User: The target is an HTH MarR-type domain-containing protein, possibly a single domain of it: MTNKELTNEYMNLLLNMSGTFKLLSEKSTEFTHLEQHIVEYIAQQKVAVNLKMIASYLNIPKQQLSVTVRNLEQNGYIIKKQDTVDKRAVLISLTDKAEKAHYERWKQIYNNFTSNLEKLNEEDQHDLTYGLYKTNKMLSKMLNND

The starting design is a 65-residue minibinder: SFTKEEEAFYLAVPLLDNAVFQANYIVANSGGESEEEVLRKLAALEEIFIGRGKKVKEKIEEILS

This is the structural model for those sequences.
Amino acid sequence: MTNKELTNEYMNLLLNMSGTFKLLSEKSTEFTHLEQHIVEYIAQQKVAVNLKMIASYLNIPKQQLSVTVRNLEQNGYIIKKQDTVDKRAVLISLTDKAEKAHYERWKQIYNNFTSNLEKLNEEDQHDLTYGLYKTNKMLSKMLNND
Amino acid sequence: SFTKEEEAFYLAVPLLDNAVFQANYIVANSGGESEEEVLRKLAALEEIFIGRGKKVKEKIEEILS
Repeated sequence: MTNKELTNEYMNLLLNMSGTFKLLSEKSTEFTHLEQHIVEYIAQQKVAVNLKMIASYLNIPKQQLSVTVRNLEQNGYIIKKQDTVDKRAVLISLTDKAEKAHYERWKQIYNNFTSNLEKLNEEDQHDLTYGLYKTNKMLSKMLNND
Repeated sequence: SFTKEEEAFYLAVPLLDNAVFQANYIVANSGGESEEEVLRKLAALEEIFIGRGKKVKEKIEEILS
């Protein structure tokens, strides 16, 4: 009985998180998923990257990124520079346009998240915090135990 | 610039979306591969994202400390 109840609650959590994640995430109509992931990766590195690093991170062959990288450049989101150390390598960085778009998108996503949390009353917020804390502790045990 | 909380959120939230994106890419580009080979690639991807999740968790703990 307890195992069945636990299984049902875990499945409900996964389904609810799926809907919550969609609500928090936005799909840019100007970016493909691949373009969005490239921009996010470069922004997180906070330094210029080469195409090999992008390909390795996304697990996509370098040859399949070239069209997308060119489109990002043509639309003013990235710049390419020759690497001063290895002149056959190209370094890729975000433009100010891309940095601003990236920043504004994530500010909006975060604000949407906090606004949805504020719809809960104080008791519900405390209960959710405790429930998430306990769930995270149990999941951490499951991932770290053999 | 992001606050610490915003940066932590930004590091964590897209992790699942990135994993789903890469899984879909493996399936969409699986032409000619056996089901077993595709499943092995998906298992390898899962291992990568478990490791990335651990690193993201460590970075968030540093940021919010």

How does it sit on the target?

Advisor: Every structure and outcome here is a computed prediction, with nothing measured. The binder lays its first helix across the target. At one end, binder F2, E6, F9, Y10, V13 and P14 gather around target W106 and its helical neighbours. Further along, binder F21 rests against target H33, L34, H37 and I60, while binder Y25 reaches target Q64. Binder Q22 and, from the second helix, R52 hydrogen-bond to the backbone of target Y57.

User: Is E6I with Y25F expected to bind less well than the start?

Advisor: Yes, weaker binding is predicted, so the start stays. Binder I6 adds contact with target W106 but cannot keep the glutamate's salt bridge to K107. Binder F25 still lies against target I60 and P61, but lacks the hydroxyl that bonded to Q64. Either loss could matter.

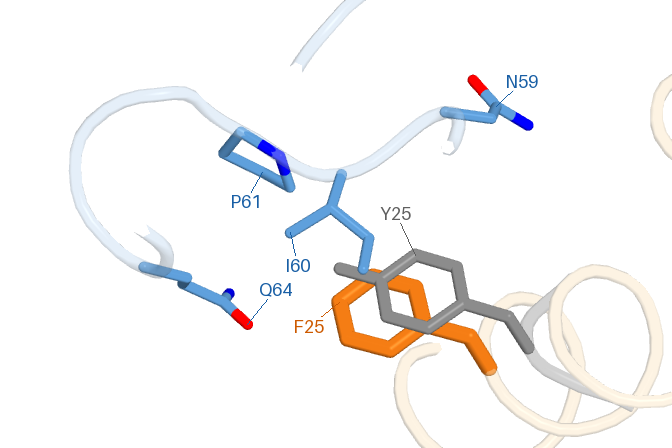
Y25F beside target I60, P61 and Q64, with the old side chain gray, the new one orange and target residues blue. These views use one predicted model apiece and draw its polar contacts as dashes; the text counts only contacts that most of the models share.

User: Will Y10V let the binder engage the target more strongly?

Advisor: Yes, more strongly in the prediction, making this the best design so far. Binder Y10 touched target Q44, H102 and W106 and hydrogen-bonded to H102; valine keeps only W106. Meanwhile binder F9 and V13 reach target L24, and binder L16 meets target F21. The helix may settle differently, though the contacts do not clearly explain the gain.

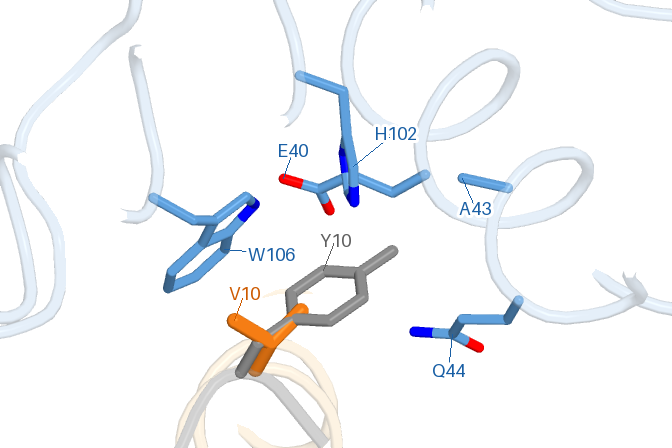
Y10V near target Q44, H102 and W106.

User: True or false: adding Y25R would boost predicted affinity.

Advisor: False; it stays level, and Y25 is kept. Like the tyrosine, binder R25 leans on target I60 and hydrogen-bonds to Q64. A long side chain with a polar tip can apparently do the ring's job.

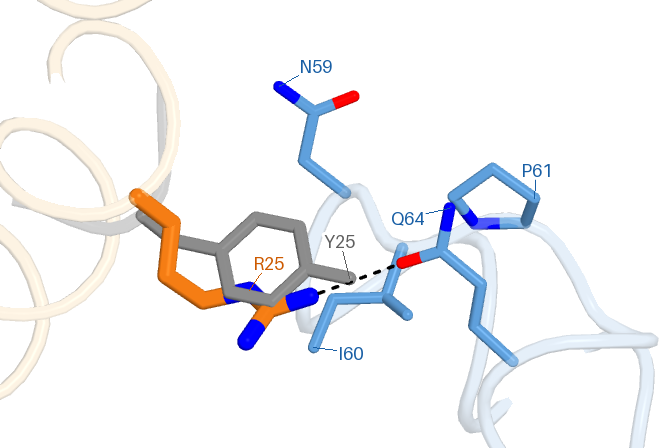
Y25R beside target I60 and Q64.

User: Does the L16A variant bind more or less avidly than the best design so far?

Advisor: About equally, by prediction, so it is not adopted. Alanine gives up binder L16's contact with target F21, and binder F9 and V13 leave target L24. These hydrophobic contacts seem dispensable.

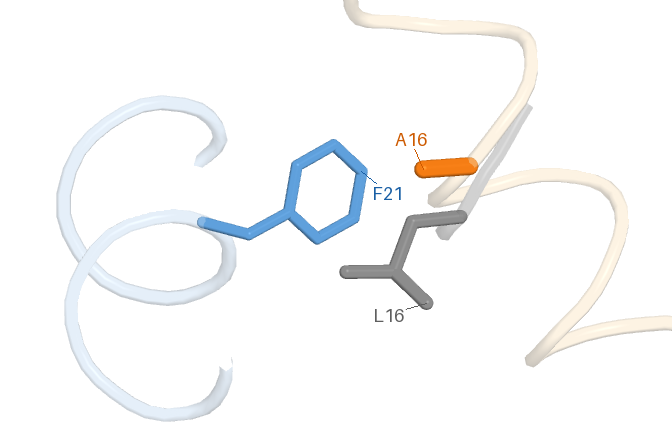
L16A opposite target F21.

User: Does E6S together with L16A make a better or a worse binder?

Advisor: A far worse one, as modelled. Binder S6 still touches target Y110 but loses both the packing and the salt bridge with K107, while binder A16 again leaves target F21. Since L16A alone changed little, E6S is the likely cause, suggesting that the long acidic side chain matters.

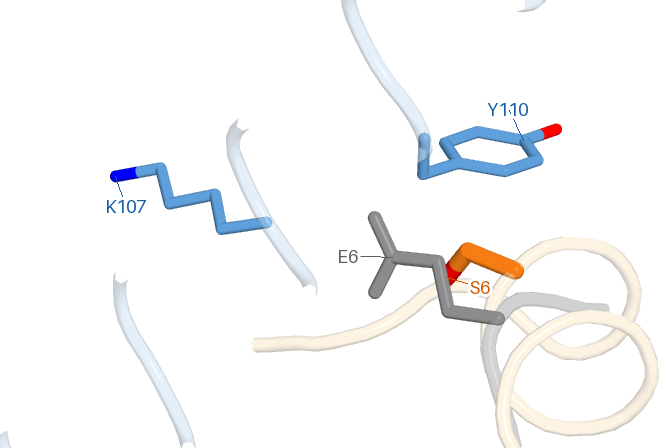
E6S near target K107 and Y110.

User: Is weaker binding predicted for P14S with F21W?

Advisor: No, better binding is predicted, and this becomes the best design so far. Binder S14 keeps proline's contact with target W106, adds E40 and hydrogen-bonds to Q44. Binder W21 retains target H33, L34, H37 and I60, and its larger ring also reaches L58. Fuller packing could help, as could removing a proline from a helix, but the paired replacements share the credit.

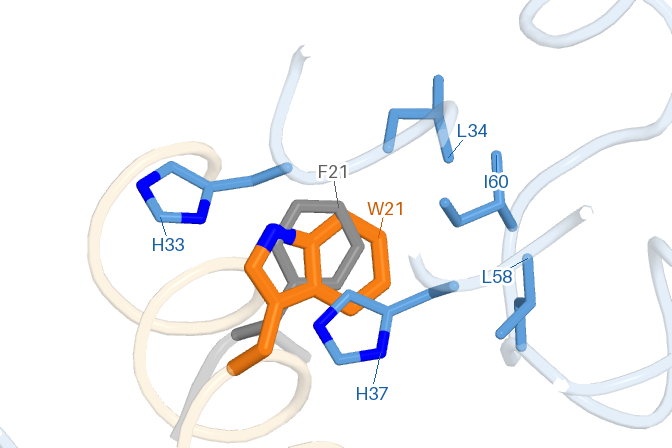
F21W among target H33, L34, H37, L58 and I60.

User: Will F9Y with R52T give a stronger grip?

Advisor: No, the computed grip is weaker, and both are dropped. Binder Y9 keeps target W106, Y110 and F113 but loses I109; a hydroxyl may suit this hydrophobic patch poorly. The short binder T52 loses arginine's packing and backbone hydrogen bond with target Y57. Their separate effects are unknown.

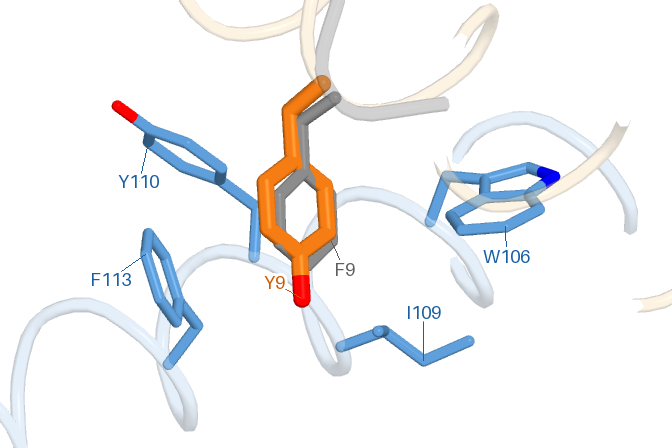
F9Y beside target W106, I109, Y110 and F113.

User: True or false: V13Y with S14M would raise predicted affinity.

Advisor: False; predicted affinity falls. Binder Y13 keeps target L24 and W106, adding target F21 and a hydrogen bond to target S25. Binder M14 trades serine's hydrogen bond to target Q44 for packing. However, binder F9 loses target W106, and binder D17 comes close to the like charge of target E40. The added bulk may displace the helix.

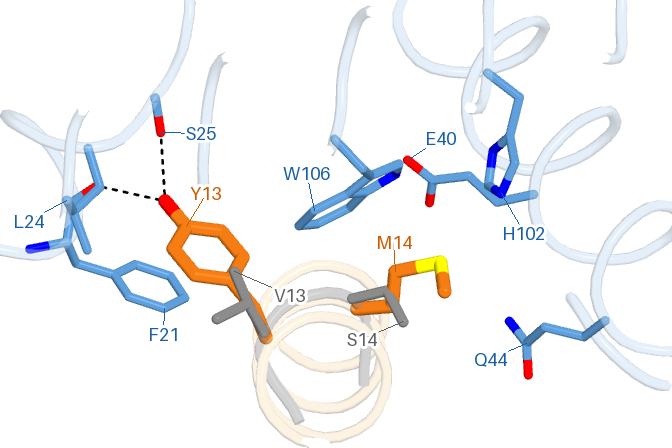
V13Y and S14M near target F21, L24, S25, E40, Q44 and W106.

User: Is binding more or less avid with S1I and F2E?

Advisor: Less avid, according to the prediction. Binder position 1 only grazes target Y103 as either residue. Binder F2 nestled against target H102, Y103, W106 and K107, whereas glutamate makes no lasting contact. Losing the ring is the likelier explanation, although the two changes come together.

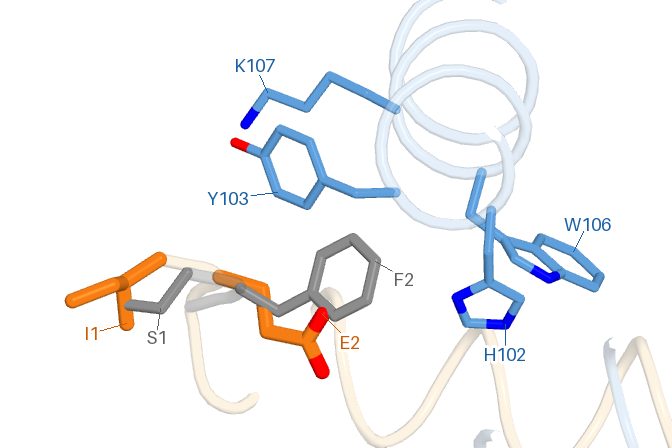
S1I and F2E near target H102, Y103, W106 and K107.

User: And F2H alone: a better binder or a worse one?

Advisor: It is predicted to be far worse. Binder H2 holds only target Y103, and binder E6 also stops packing against target K107. The smaller, more polar ring seems a poor substitute for phenylalanine in this largely aromatic cluster.

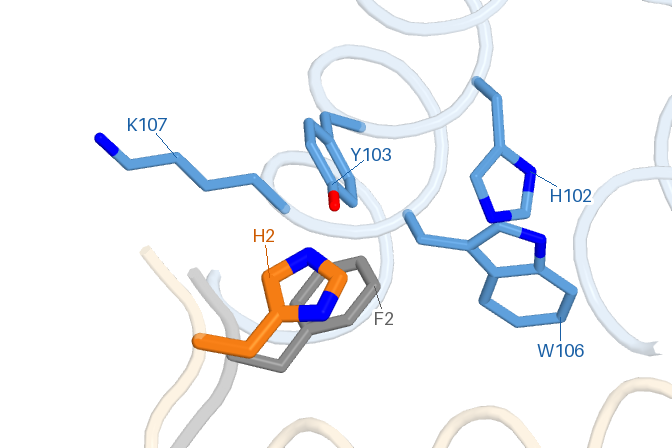
F2H beside target H102, Y103, W106 and K107.

User: Should R52M be expected to weaken binding?

Advisor: Yes, the modelled binding is weaker. Binder M52 still rests on target Y57 but cannot donate arginine's hydrogen bond to its backbone. Binder N18 also loses its hydrogen bond to target H37. Packing alone appears insufficient at position 52.

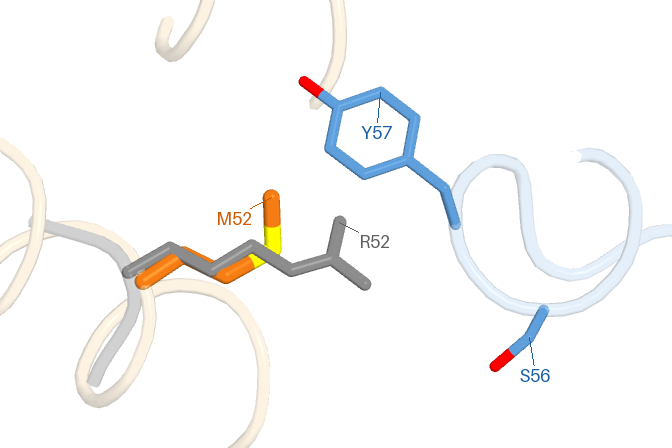
R52M next to target S56 and Y57.

User: Will R52L engage the target more strongly than the arginine does?

Advisor: No, less strongly in the model, so R52 stays. Binder L52 has no stable contact with the target, and new packing between binder N18 and target Y57 does not compensate. This position probably needs both reach and a hydrogen-bond donor.

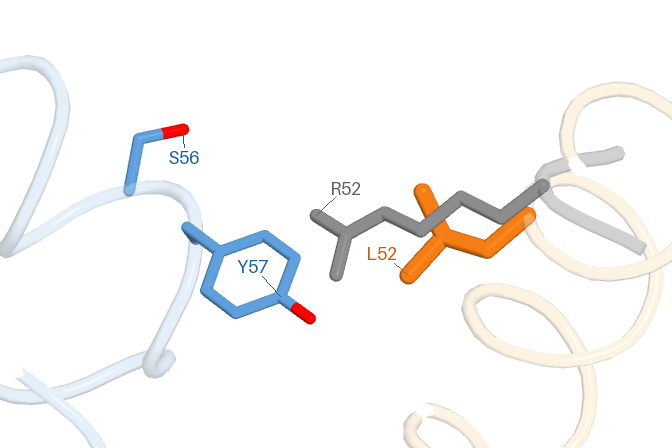
R52L next to target S56 and Y57.

User: True or false: E5Q would improve predicted affinity.

Advisor: False; computed affinity is about the same, and E5 stays. Either residue at binder position 5 only brushes target Y110, so this charge seems to contribute little.

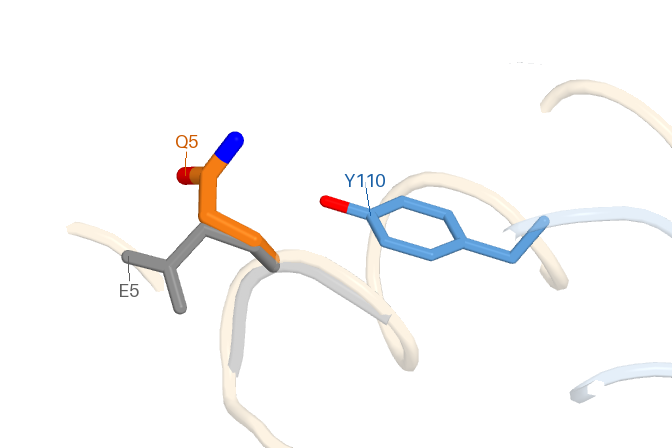
E5Q near target Y110.

User: Does V10N with Y25D bind more or less avidly?

Advisor: Less avidly, the prediction says. Binder N10 touches target W106 as valine did, but is more polar. Binder D25 loses the hydrogen bond to target Q64 and hardly reaches I60. Binder W21 also loses target I60, and binder F9 loses target W106. Both ends seem to loosen, and neither replacement can be singled out.

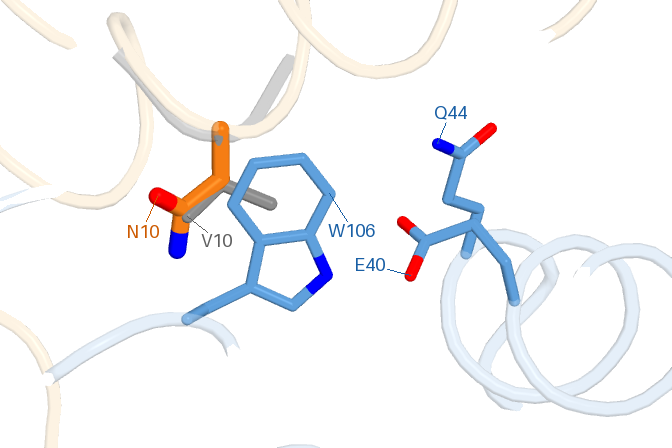
V10N near target E40, Q44 and W106.

User: Does Y25W make the binder better or worse?

Advisor: Neither; predicted binding is comparable, and Y25 remains. Binder W25 covers target I60 without bonding to Q64, which suggests that hydrogen bond is optional when a large side chain keeps the packing.

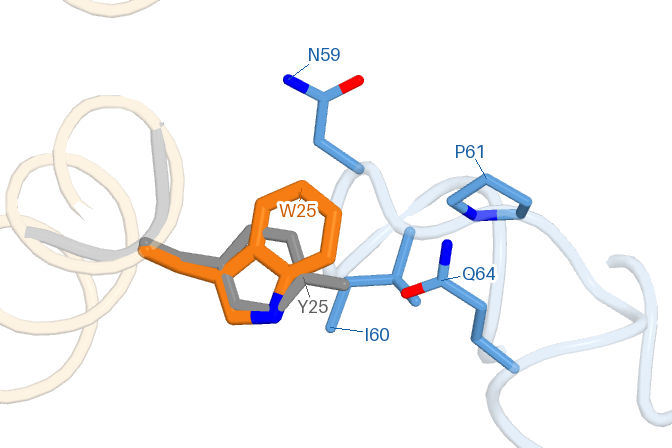
Y25W beside target I60 and Q64.

User: Is the Q22D variant expected to bind less well?

Advisor: Yes, far weaker binding is predicted. Binder Q22 hydrogen-bonded to the backbone of target Y57 and lay against L58. Aspartate, shorter and lacking the amide donor, only skims target H37 and L58, and binder W21 loses L58 too. A new salt bridge from binder E7 to target K46 does not make up for this, so glutamine appears to anchor this end.

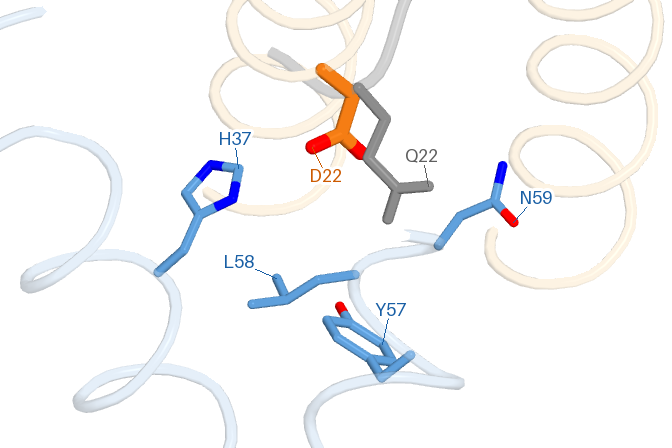
Q22D near target H37, Y57 and L58.

User: Will S14A with Y25R strengthen the interaction?

Advisor: No, it is modelled as about equally strong, so neither is kept. Binder A14 still touches target E40 and W106, and binder R25 touches target I60, but the hydrogen bonds to Q44 and Q64 are gone. Neither seems essential, though a salt bridge from binder E7 to target K46 may offset their loss.

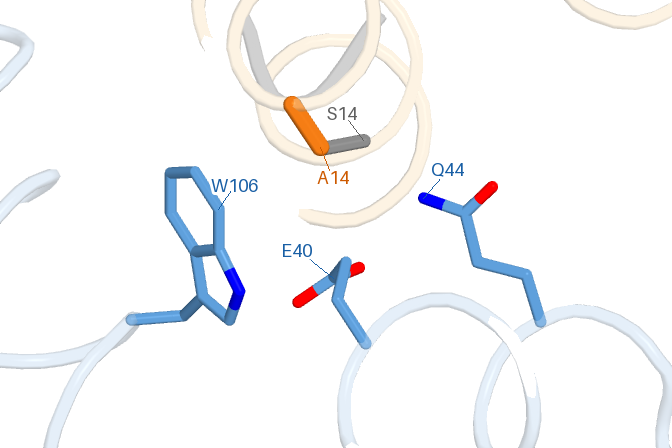
S14A near target E40, Q44 and W106.

User: True or false: V10R would boost computed affinity.

Advisor: False; predicted affinity holds level, and V10 stays. Binder R10 keeps target W106, reaches H102 and forms a salt bridge with E40. The cost of immobilising and desolvating arginine may cancel the benefit. Evidently this position can accommodate a long side chain.

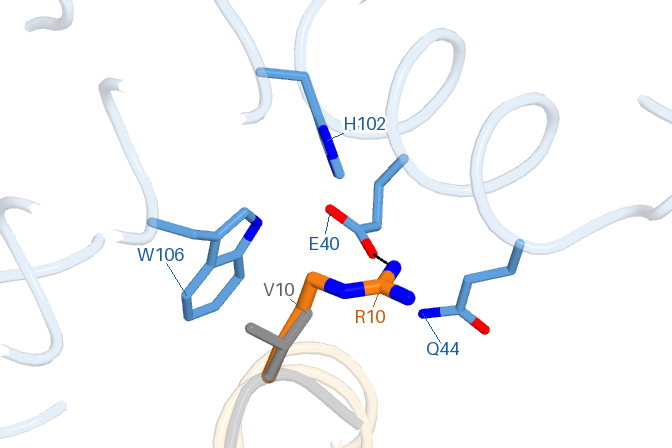
V10R among target E40, H102 and W106.

User: Is the D17L variant more or less avid?

Advisor: Equally avid, as computed, so D17 is retained. Binder position 17 exchanges aspartate's contact with target H37 for leucine's with target F21 and S25, and binder F9 regains target L24. It looks like an even trade.

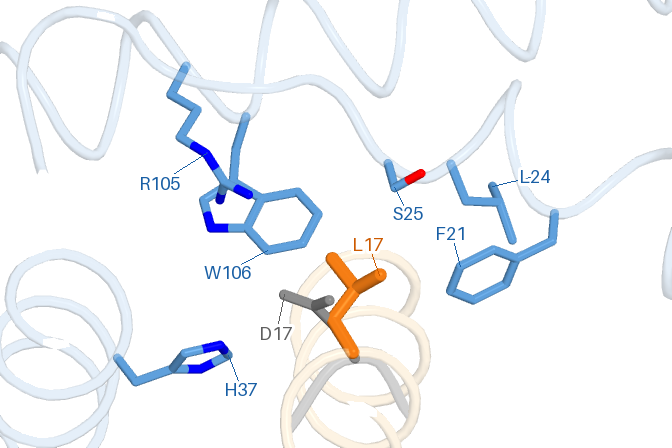
D17L near target F21, L24, S25 and H37.

User: Which design is best overall?

Advisor: The one carrying Y10V, P14S and F21W. It is predicted to bind far better than the start, with a confidently modelled interface: SFTKEEEAFVLAVSLLDNAVWQANYIVANSGGESEEEVLRKLAALEEIFIGRGKKVKEKIEEILS

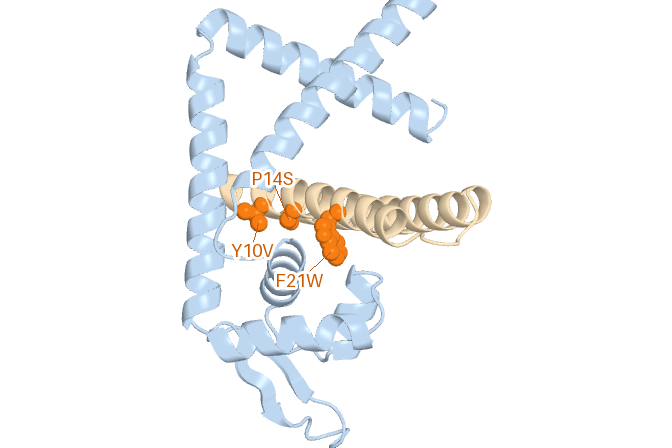
The final complex, with the target pale blue, the binder pale orange and side chains that differ from the start as orange spheres.

User: What does this target want from a binder?

Advisor: The predictions favor a helix secured at both ends. At one end, they favor phenylalanine at binder position 2, against target H102, Y103, W106 and K107, and glutamate at 6, paired with target K107. Binder F9 covers the neighbouring hydrophobic patch, though it is never changed alone. At the other end, they favor binder Q22 and R52, both able to donate hydrogen bonds to the backbone of target Y57. Between these ends, tryptophan at binder 21, against target H33, L34, H37, L58 and I60, is favored together with serine at 14.

Binder position 10 does better with valine than tyrosine, and also accepts arginine. Position 14 tolerates alanine, and 25 takes tyrosine, arginine or tryptophan against target I60. Positions 5, 16 and 17 tolerate the replacements tried.

The predictions argue against polar replacements at binder 2, losing the glutamate at 6, aspartate at 22 and nonpolar residues at 52. With less certainty, since the evidence comes from paired replacements, they also disfavor added bulk at 13 and 14 and a short acidic residue at 25. Extra contacts alone do not reliably improve predicted binding.